The binder covered a surface of the DUF4262 domain-containing protein from Gammaproteobacteria that comprised an exposed, phenylalanine-rich β-strand, an adjacent helix and the surrounding loops. All structures and effects on binding described here came from structure prediction, and are presumably reasonable guesses rather than measurements.

The target sequence was: MSKSEIKENIEECGWHFLFVFDPNGEHEDFSYSVGLEEKFDHPEIIIFGLKKDSAHAIIADIVEDIKSGVKMEPNTKLGNVIGGGFEVMFKPIISSAYKEYLGTAVDYYGREFRALVMFWPDKSNLLPTEKGCEVTVQDEALAIV

The starting minibinder, of 63 residues, was: QPPLTRGQRIDPEAYEQGGEPELVSTLEEMIELARAYEEGDEEVEIEPDESSGAGRYIVHYPP

Predicted complex (target, then binder):
């Protein structure tokens, strides 16, 4: 998809969605937004380990909150981002990871922009950053925050 | 293919049954998507993620 097509999606919808996967199974799947920095002065959102449709729906809900003036506070547990009474945590991504994980956004912006990983919890509401978390599909995300 | 949103919940019984919830991608679904792209059998908005250096693919959601 060209840069101009991505720009049209951002202008019309407020953002553009990407899903990234490794068919060899060596790397975790992830999804991210493009356009939130430009349209709403908000960091982009990246989520690891969720199905494409689930990640899209979650980021779309976050974008609706952002449109209403909410900002996702980093480094604190937040409720009411996903359903079921579960909490998430947003963490800034280290700059050395941008090319590998946010390549389309890097090409789109051609300048600095902010990005947050959203960590999501296991059934006991434990995040991957917490001892005893049973969900393991976010380990690459832990290495880049 | 139910999305996980504020109006939908992670199924606690799926966790108790020892399964991953339907929140996570399956390798088989992603392999079929990559195969369809490489064979040219479907109109799929997919491309190599060349910047990643890891043989990943990008799927674009159309508006």
């Amino acid at each position: 998809m060209s840069k101009s097509e991505i720009k049209e999606n951002i202008e019309e919808c407020g953002w553009h969605f990407l899903f990234v996967f490794d068919p060899n199974g060596e790397h975790e799947d992830f999804s991210y937004s493009v356009g939130l920095e430009e349209k709403f002065d908000h960091p982009e959102i990246i989520i690891f380990g969720l199905k494409k449709d689930s990640a899209h729906a979650i980021i779309a809900d976050i974008v609706e909150d952002i449109k209403s003036g909410v900002k996702m506070e980093p480094n604190t547990k937040l409720g009411n981002v996903i359903g079921g009474g579960f909490e998430v945590m947003f963490k800034p991504i280290i700059s050395s990871a941008y090319k590998e994980y946010l390549g389309t956004a890097v090409d789109y912006y051609g300048r600095e922009f902010r990005a947050l990983v959203m960590f999501w919890p296991d059934k006991s509401n434990l995040l991957p950053t917490e001892k005893g978390c049973e969900v393991t599909v976010q380990d690459e995300a832990l290495a880049i925050v | 293919q139910p999305p996980l949103t504020r109006g939908q919940r992670i199924d606690p019984e799926a966790y108790e049954q020892g399964g991953e919830p339907e929140l996570v991608s399956t390798l088989e679904e992603m392999i079929e998507l990559a195969r369809a792209y490489e064979e040219g059998d479907e109109e799929v908005e997919i491309e190599p993620d060349e910047s990643s250096g890891a043989g990943r693919y990008i799927v674009h959601y159309p508006p």

The binder's second strand paired with target F17, F19 and F21, its second helix lay over target F19, F21 and P23, and its first helix reached target I82, D122 and K123. Each mutant was compared with the reference, the best design up to that point.

In D11F+V59I, the original D11 of the first helix had no steady contact, while V59 paired with target F19 and touched F19 and F21. In the model, this mutant seemed to bind far more strongly than the start, and it became the reference. F11 lay among target L50, I58, I82, F86 and W120, and I59 added target K52. Covering that hydrophobic patch with an aromatic ring was a likely benefit, although neither mutation was tested alone.

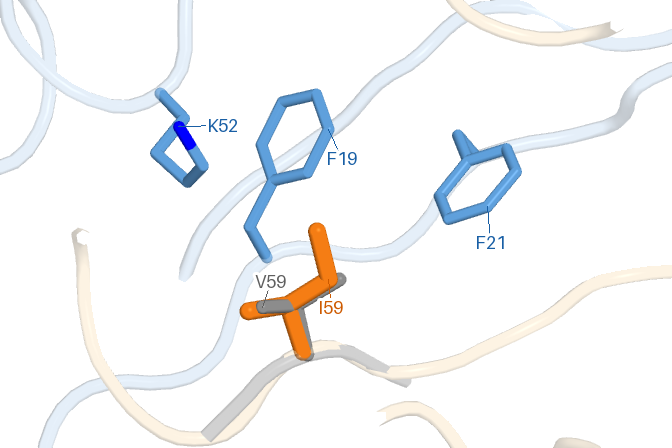
V59I beside target F19, F21 and K52, with the old side chain in gray, the new in orange and target residues in blue. Dashes in these pictures mark polar contacts in a single prediction; only those that persist from model to model count as bonds in the text.

G7R+S52Q replaced a glycine that grazed target A57, I58 and D61, and a loop serine resting on target E100. Modeling suggested that the binder lost much of its affinity. R7 met target I58, D61, I62 and V81 and formed a salt bridge with D65, while Q52 kept the serine's contact. The added contacts did not explain the loss, though arginine may have crowded the closely approaching helix.

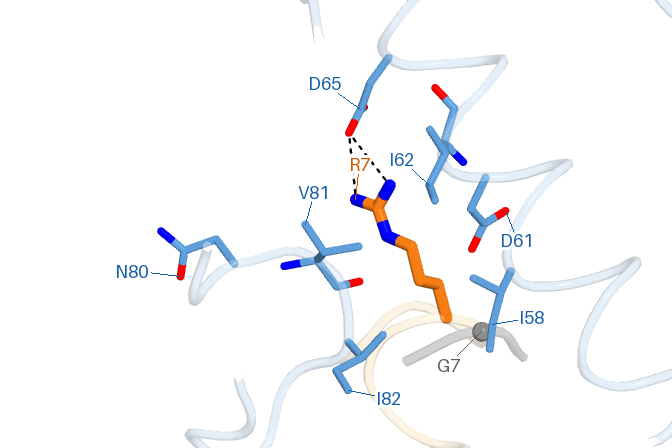
G7R near target I58, D61, I62, D65 and V81.

F11K+E20L+I46V altered the ring on the hydrophobic patch, a loop glutamate touching target V135, and a strand isoleucine touching target F21. The mutant was predicted to lose affinity heavily. Neither K11 nor L20 held a steady contact, whereas V46 still met target F21. Lysine's poor match to a nonpolar surface was a plausible cause, but was not isolated.

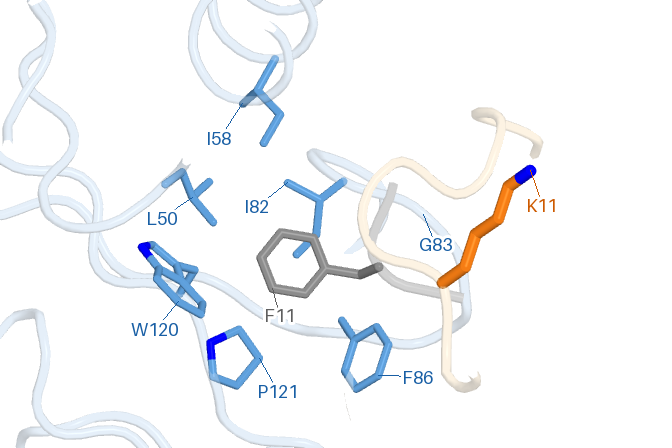
F11K with target L50, I58, I82, F86 and W120.

Y57M changed a second-strand tyrosine that paired with the backbone of target F21 and lay against F21 and P23. For this mutation, computed binding was far looser. Methionine kept the same partners, but binder F11 lost target L50 and I58. A flexible chain perhaps seated the binder less well than a flat ring.

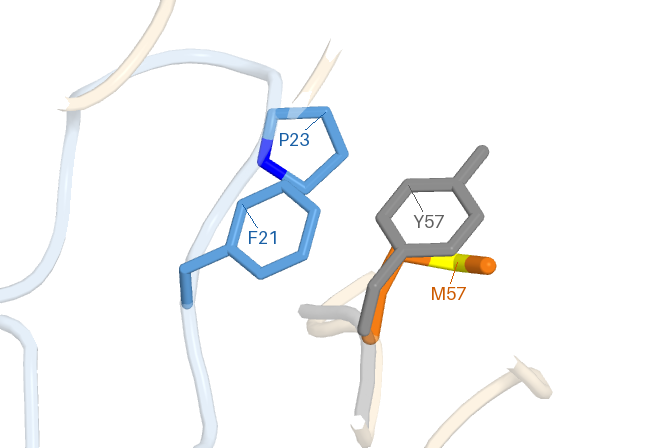
Y57M beside target F21 and P23.

E20H+A54S+Y57H changed the same tyrosine, along with E20 on target V135 and A54 at the fringe of target H27. Our model suggested that the combination greatly hindered recognition. All three positions kept their contacts, although binder S52 lost target E100 and binder R56 lost target F30. The smaller, more polar histidine ring may have been a poor substitute for tyrosine, but the contacts gave no clear explanation.

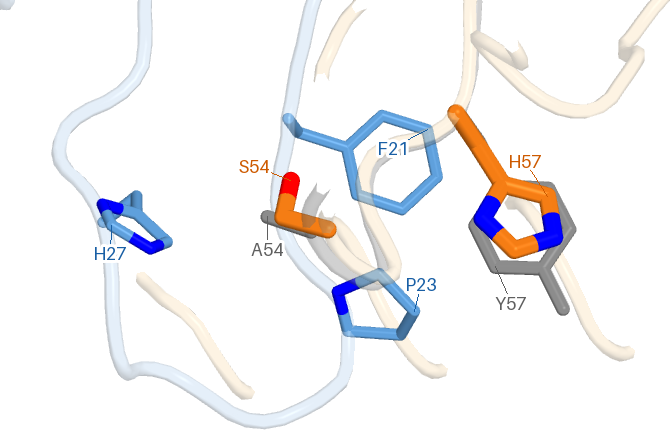
Y57H and A54S with target F21, P23 and H27.

In Y15G+S25E+R56Q, the original Y15 touched target F86, D122 and K123 and hydrogen-bonded to P121, while S25 made only marginal contact. R56 lay along target V20 to D22, hydrogen-bonded to H27 and formed salt bridges with E100 and E140. Our reading of the prediction was a large loss in affinity. E25 gained a salt bridge with target K52, but G15 had no steady contact and Q56 lost the arginine's polar interactions. Either loss could have outweighed the new ion pair.

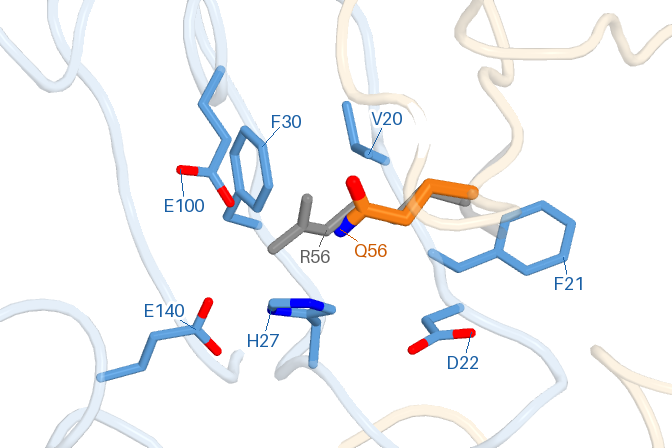
R56Q among target V20, F21, H27, E100 and E140.

Y57I placed a β-branched residue where tyrosine had covered target F21 and P23. The modeled mutant appeared to bind far less strongly than the reference. Local contacts again survived, while binder F11 lost target I58 and F86. This suggested that strand pairing and hydrophobicity were insufficient here without the shape of tyrosine.

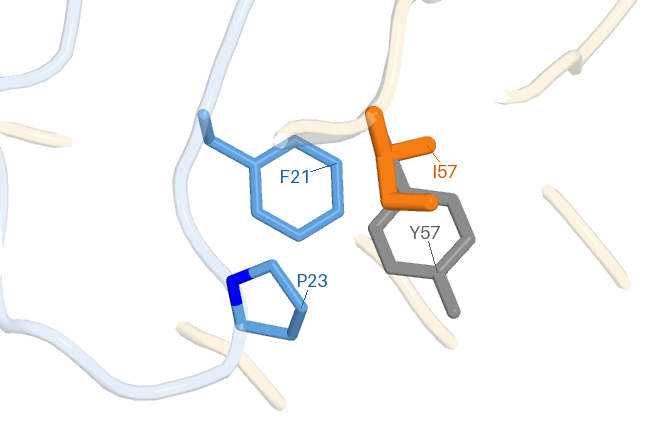
Y57I beside target F21 and P23.

Y61M replaced a tyrosine at the end of the second strand that, in the reference, only brushed target H16, F17 and K52. Modeling indicated that the binder gained affinity, and the mutation was carried forward. M61 paired with the backbone of target F17 and touched F17, K52 and H56, while binder P63 gained target W15. The slimmer side chain probably let the strand settle closer.

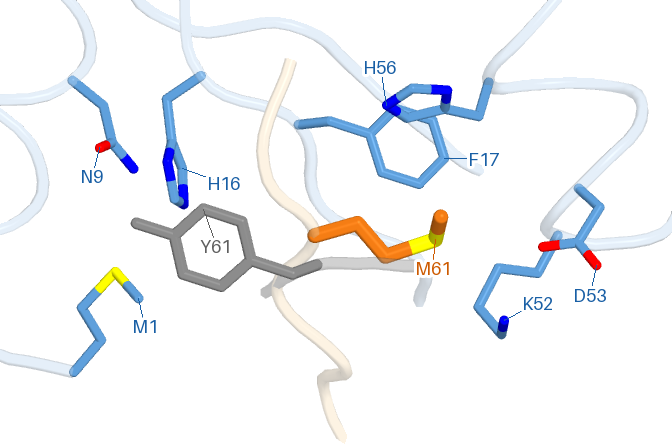
Y61M near target H16, F17, K52 and H56.

M30L+I31R+L33F altered the second helix, where M30 touched target F19 and F21, I31 touched target P23, and L33 touched target F21. The mutant gained predicted affinity and became the reference. L30 and R31 kept their predecessors' partners, and F33 extended to target F19 and K52. Fuller coverage of the strand's aromatic face may have helped, though no single mutation could be credited.

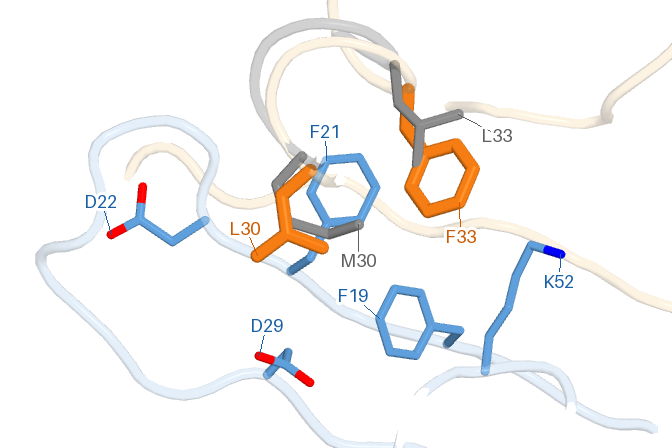
M30L and L33F with target F19, F21 and K52.

L23F+R31P changed a loop leucine that touched target L50 and W120 and paired with K51, together with the arginine on target P23. For this pair, modeled binding was much looser. F23 preserved the leucine's contacts, but P31 had no steady partner, and binder L27 also lost target P23. Proline, which lacks an amide hydrogen, may have distorted the helix, although a cost from the bulkier F23 remained possible.

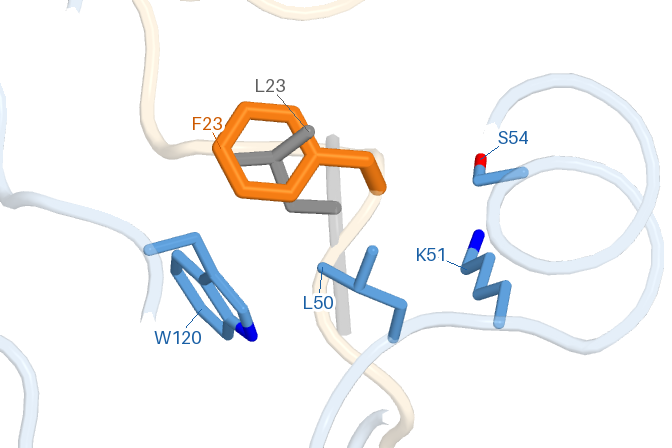
L23F near target L50, K51, S54 and W120.

Y15R+S51D+M61V replaced the tyrosine on target F86, D122 and K123, a serine hydrogen-bonded to target K99, and the methionine on target F17, K52 and H56. Our model suggested that recognition was severely impaired. The binder shifted, with R15 forming a salt bridge to target D29, D51 approaching target D107, and V61 losing target H56. Repulsion between the aspartates and rearrangement of the first helix could both have contributed.

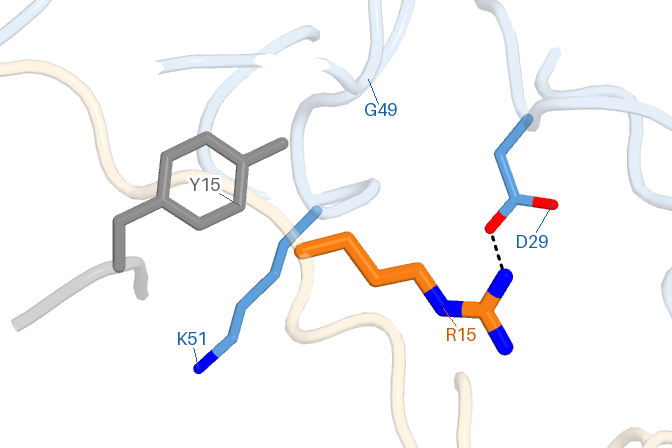
Y15R near target D29, G49 and K51, with the old binder laid onto the new pose.

P21K changed a loop proline that scarcely reached target K51. We read the prediction as showing no real difference in affinity, and the reference stood. The lysine was equally peripheral, suggesting that this position contributed little.

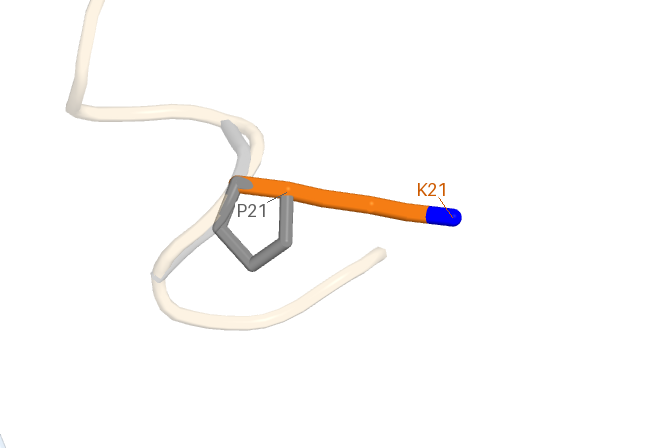
P21K, with no target residue close enough to be drawn.

Y15I replaced the ring that lay on target F86, D122 and K123 and hydrogen-bonded to the P121 backbone. In the model, this mutant seemed to bind about as strongly as the reference, which was retained. Isoleucine kept target F86 and K123 without the hydrogen bond, so nonpolar packing appeared sufficient here.

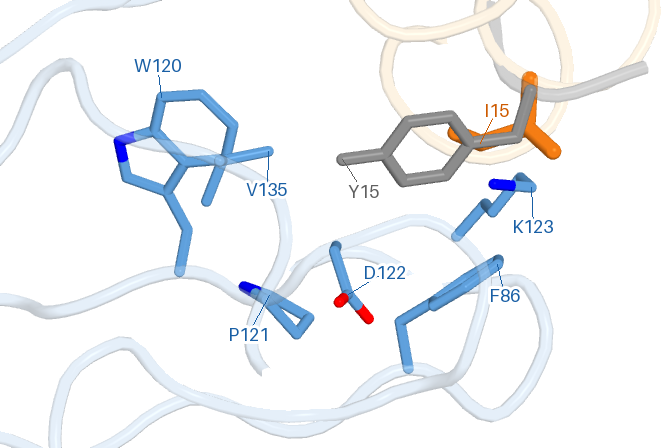
Y15I with target F86, P121, D122 and K123.

L27Y+A34I altered two second-helix residues on target P23, of which L27 also touched target G25. Modeling suggested that the binder retained its affinity, and neither mutation was adopted. Y27 traded its packing for a hydrogen bond to the target P23 backbone, I34 added target F21, and binder R31 lost target P23. These changes may have offset one another.

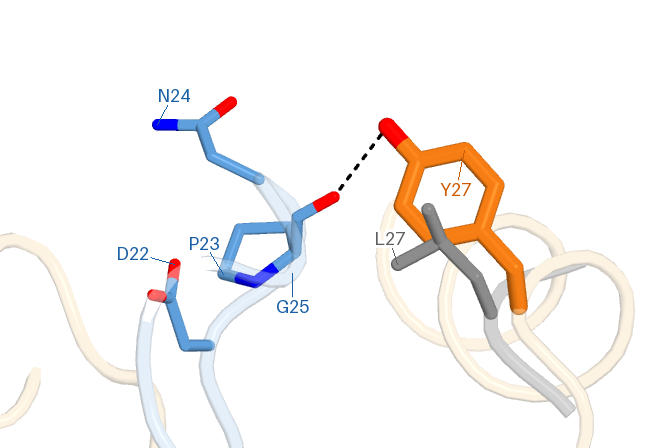
L27Y beside target D22, P23, N24 and G25.

E20Y+F33L+I59V changed the glutamate on target V135 and reverted two residues that each touched target F19, F21 and K52. The mutant kept its predicted affinity without displacing the reference. Y20 spread over target W120, V135 and V137 and hydrogen-bonded to T136, while L33 and V59 both lost target K52. Either gains balanced losses, or each effect was small.

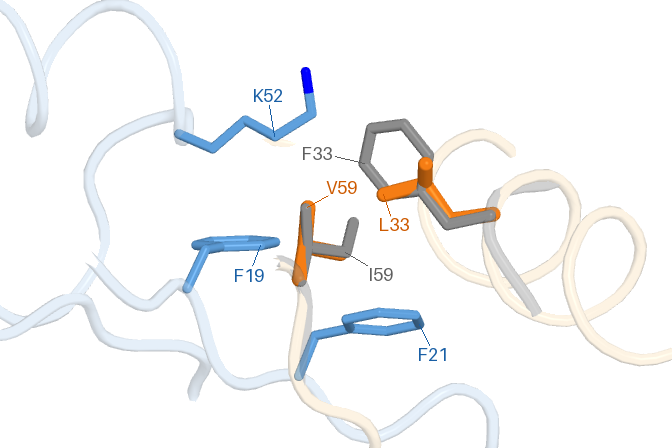
I59V and F33L with target F19, F21 and K52.

T5N+E20V+S51Y altered three loop residues: T5 and S51 had hydrogen-bonded to target D61 and K99, respectively, and E20 had touched target V135. For this combination, computed binding was much like that of the reference, which stayed in place. N5 lost its hydrogen bond and V20 made little contact, whereas Y51 met target G103 and T104 and hydrogen-bonded to D107, possibly compensating.

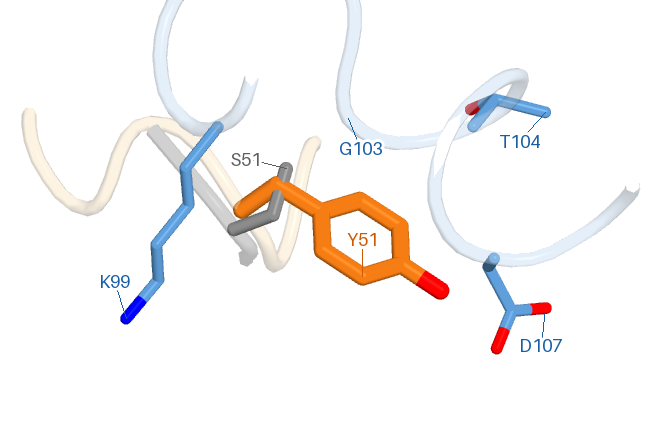
S51Y near target K99, G103, T104 and D107.

The best design overall was D11F+M30L+I31R+L33F+V59I+Y61M, which had a confidently modeled interface and was predicted to bind far more strongly than the start.

Its sequence was: QPPLTRGQRIFPEAYEQGGEPELVSTLEELREFARAYEEGDEEVEIEPDESSGAGRYIIHMPP

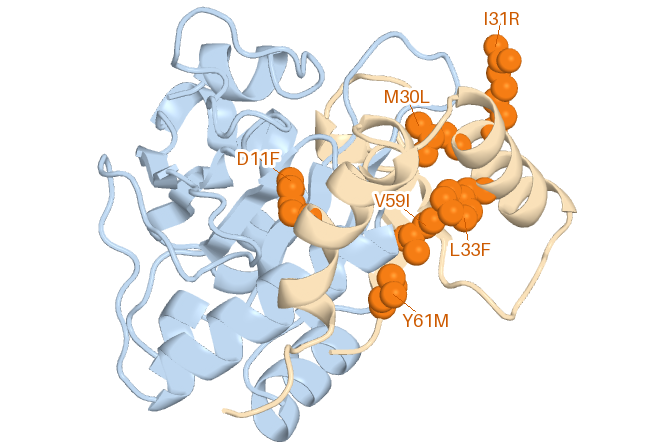
The final complex, with the target in pale blue, the binder in pale orange and side chains that differ from the start as orange spheres.

Taken together, the predictions favored a binder that paired with the target's F17 to F21 strand and also covered the hydrophobic patch around target I58, F86 and W120. On the binder's strand, single mutations gave the clearest evidence: tyrosine was preferred at 57, and methionine over tyrosine at 61. Evidence from combined mutations supported phenylalanine at 11 on the patch, hydrophobic residues at 30, 33 and 59 over target F19 and F21, and arginine at 56 facing target E100 and E140. Binder position 15 accepted tyrosine or isoleucine, and loop positions 20 and 21 appeared permissive.

The predictions disfavored methionine or isoleucine at binder position 57. Less certainly, because these arose only in combinations, they also argued against histidine at 57, charge at 11, arginine at 7, glycine or arginine at 15, proline within the second helix, and an acidic residue at 51 beside target D107.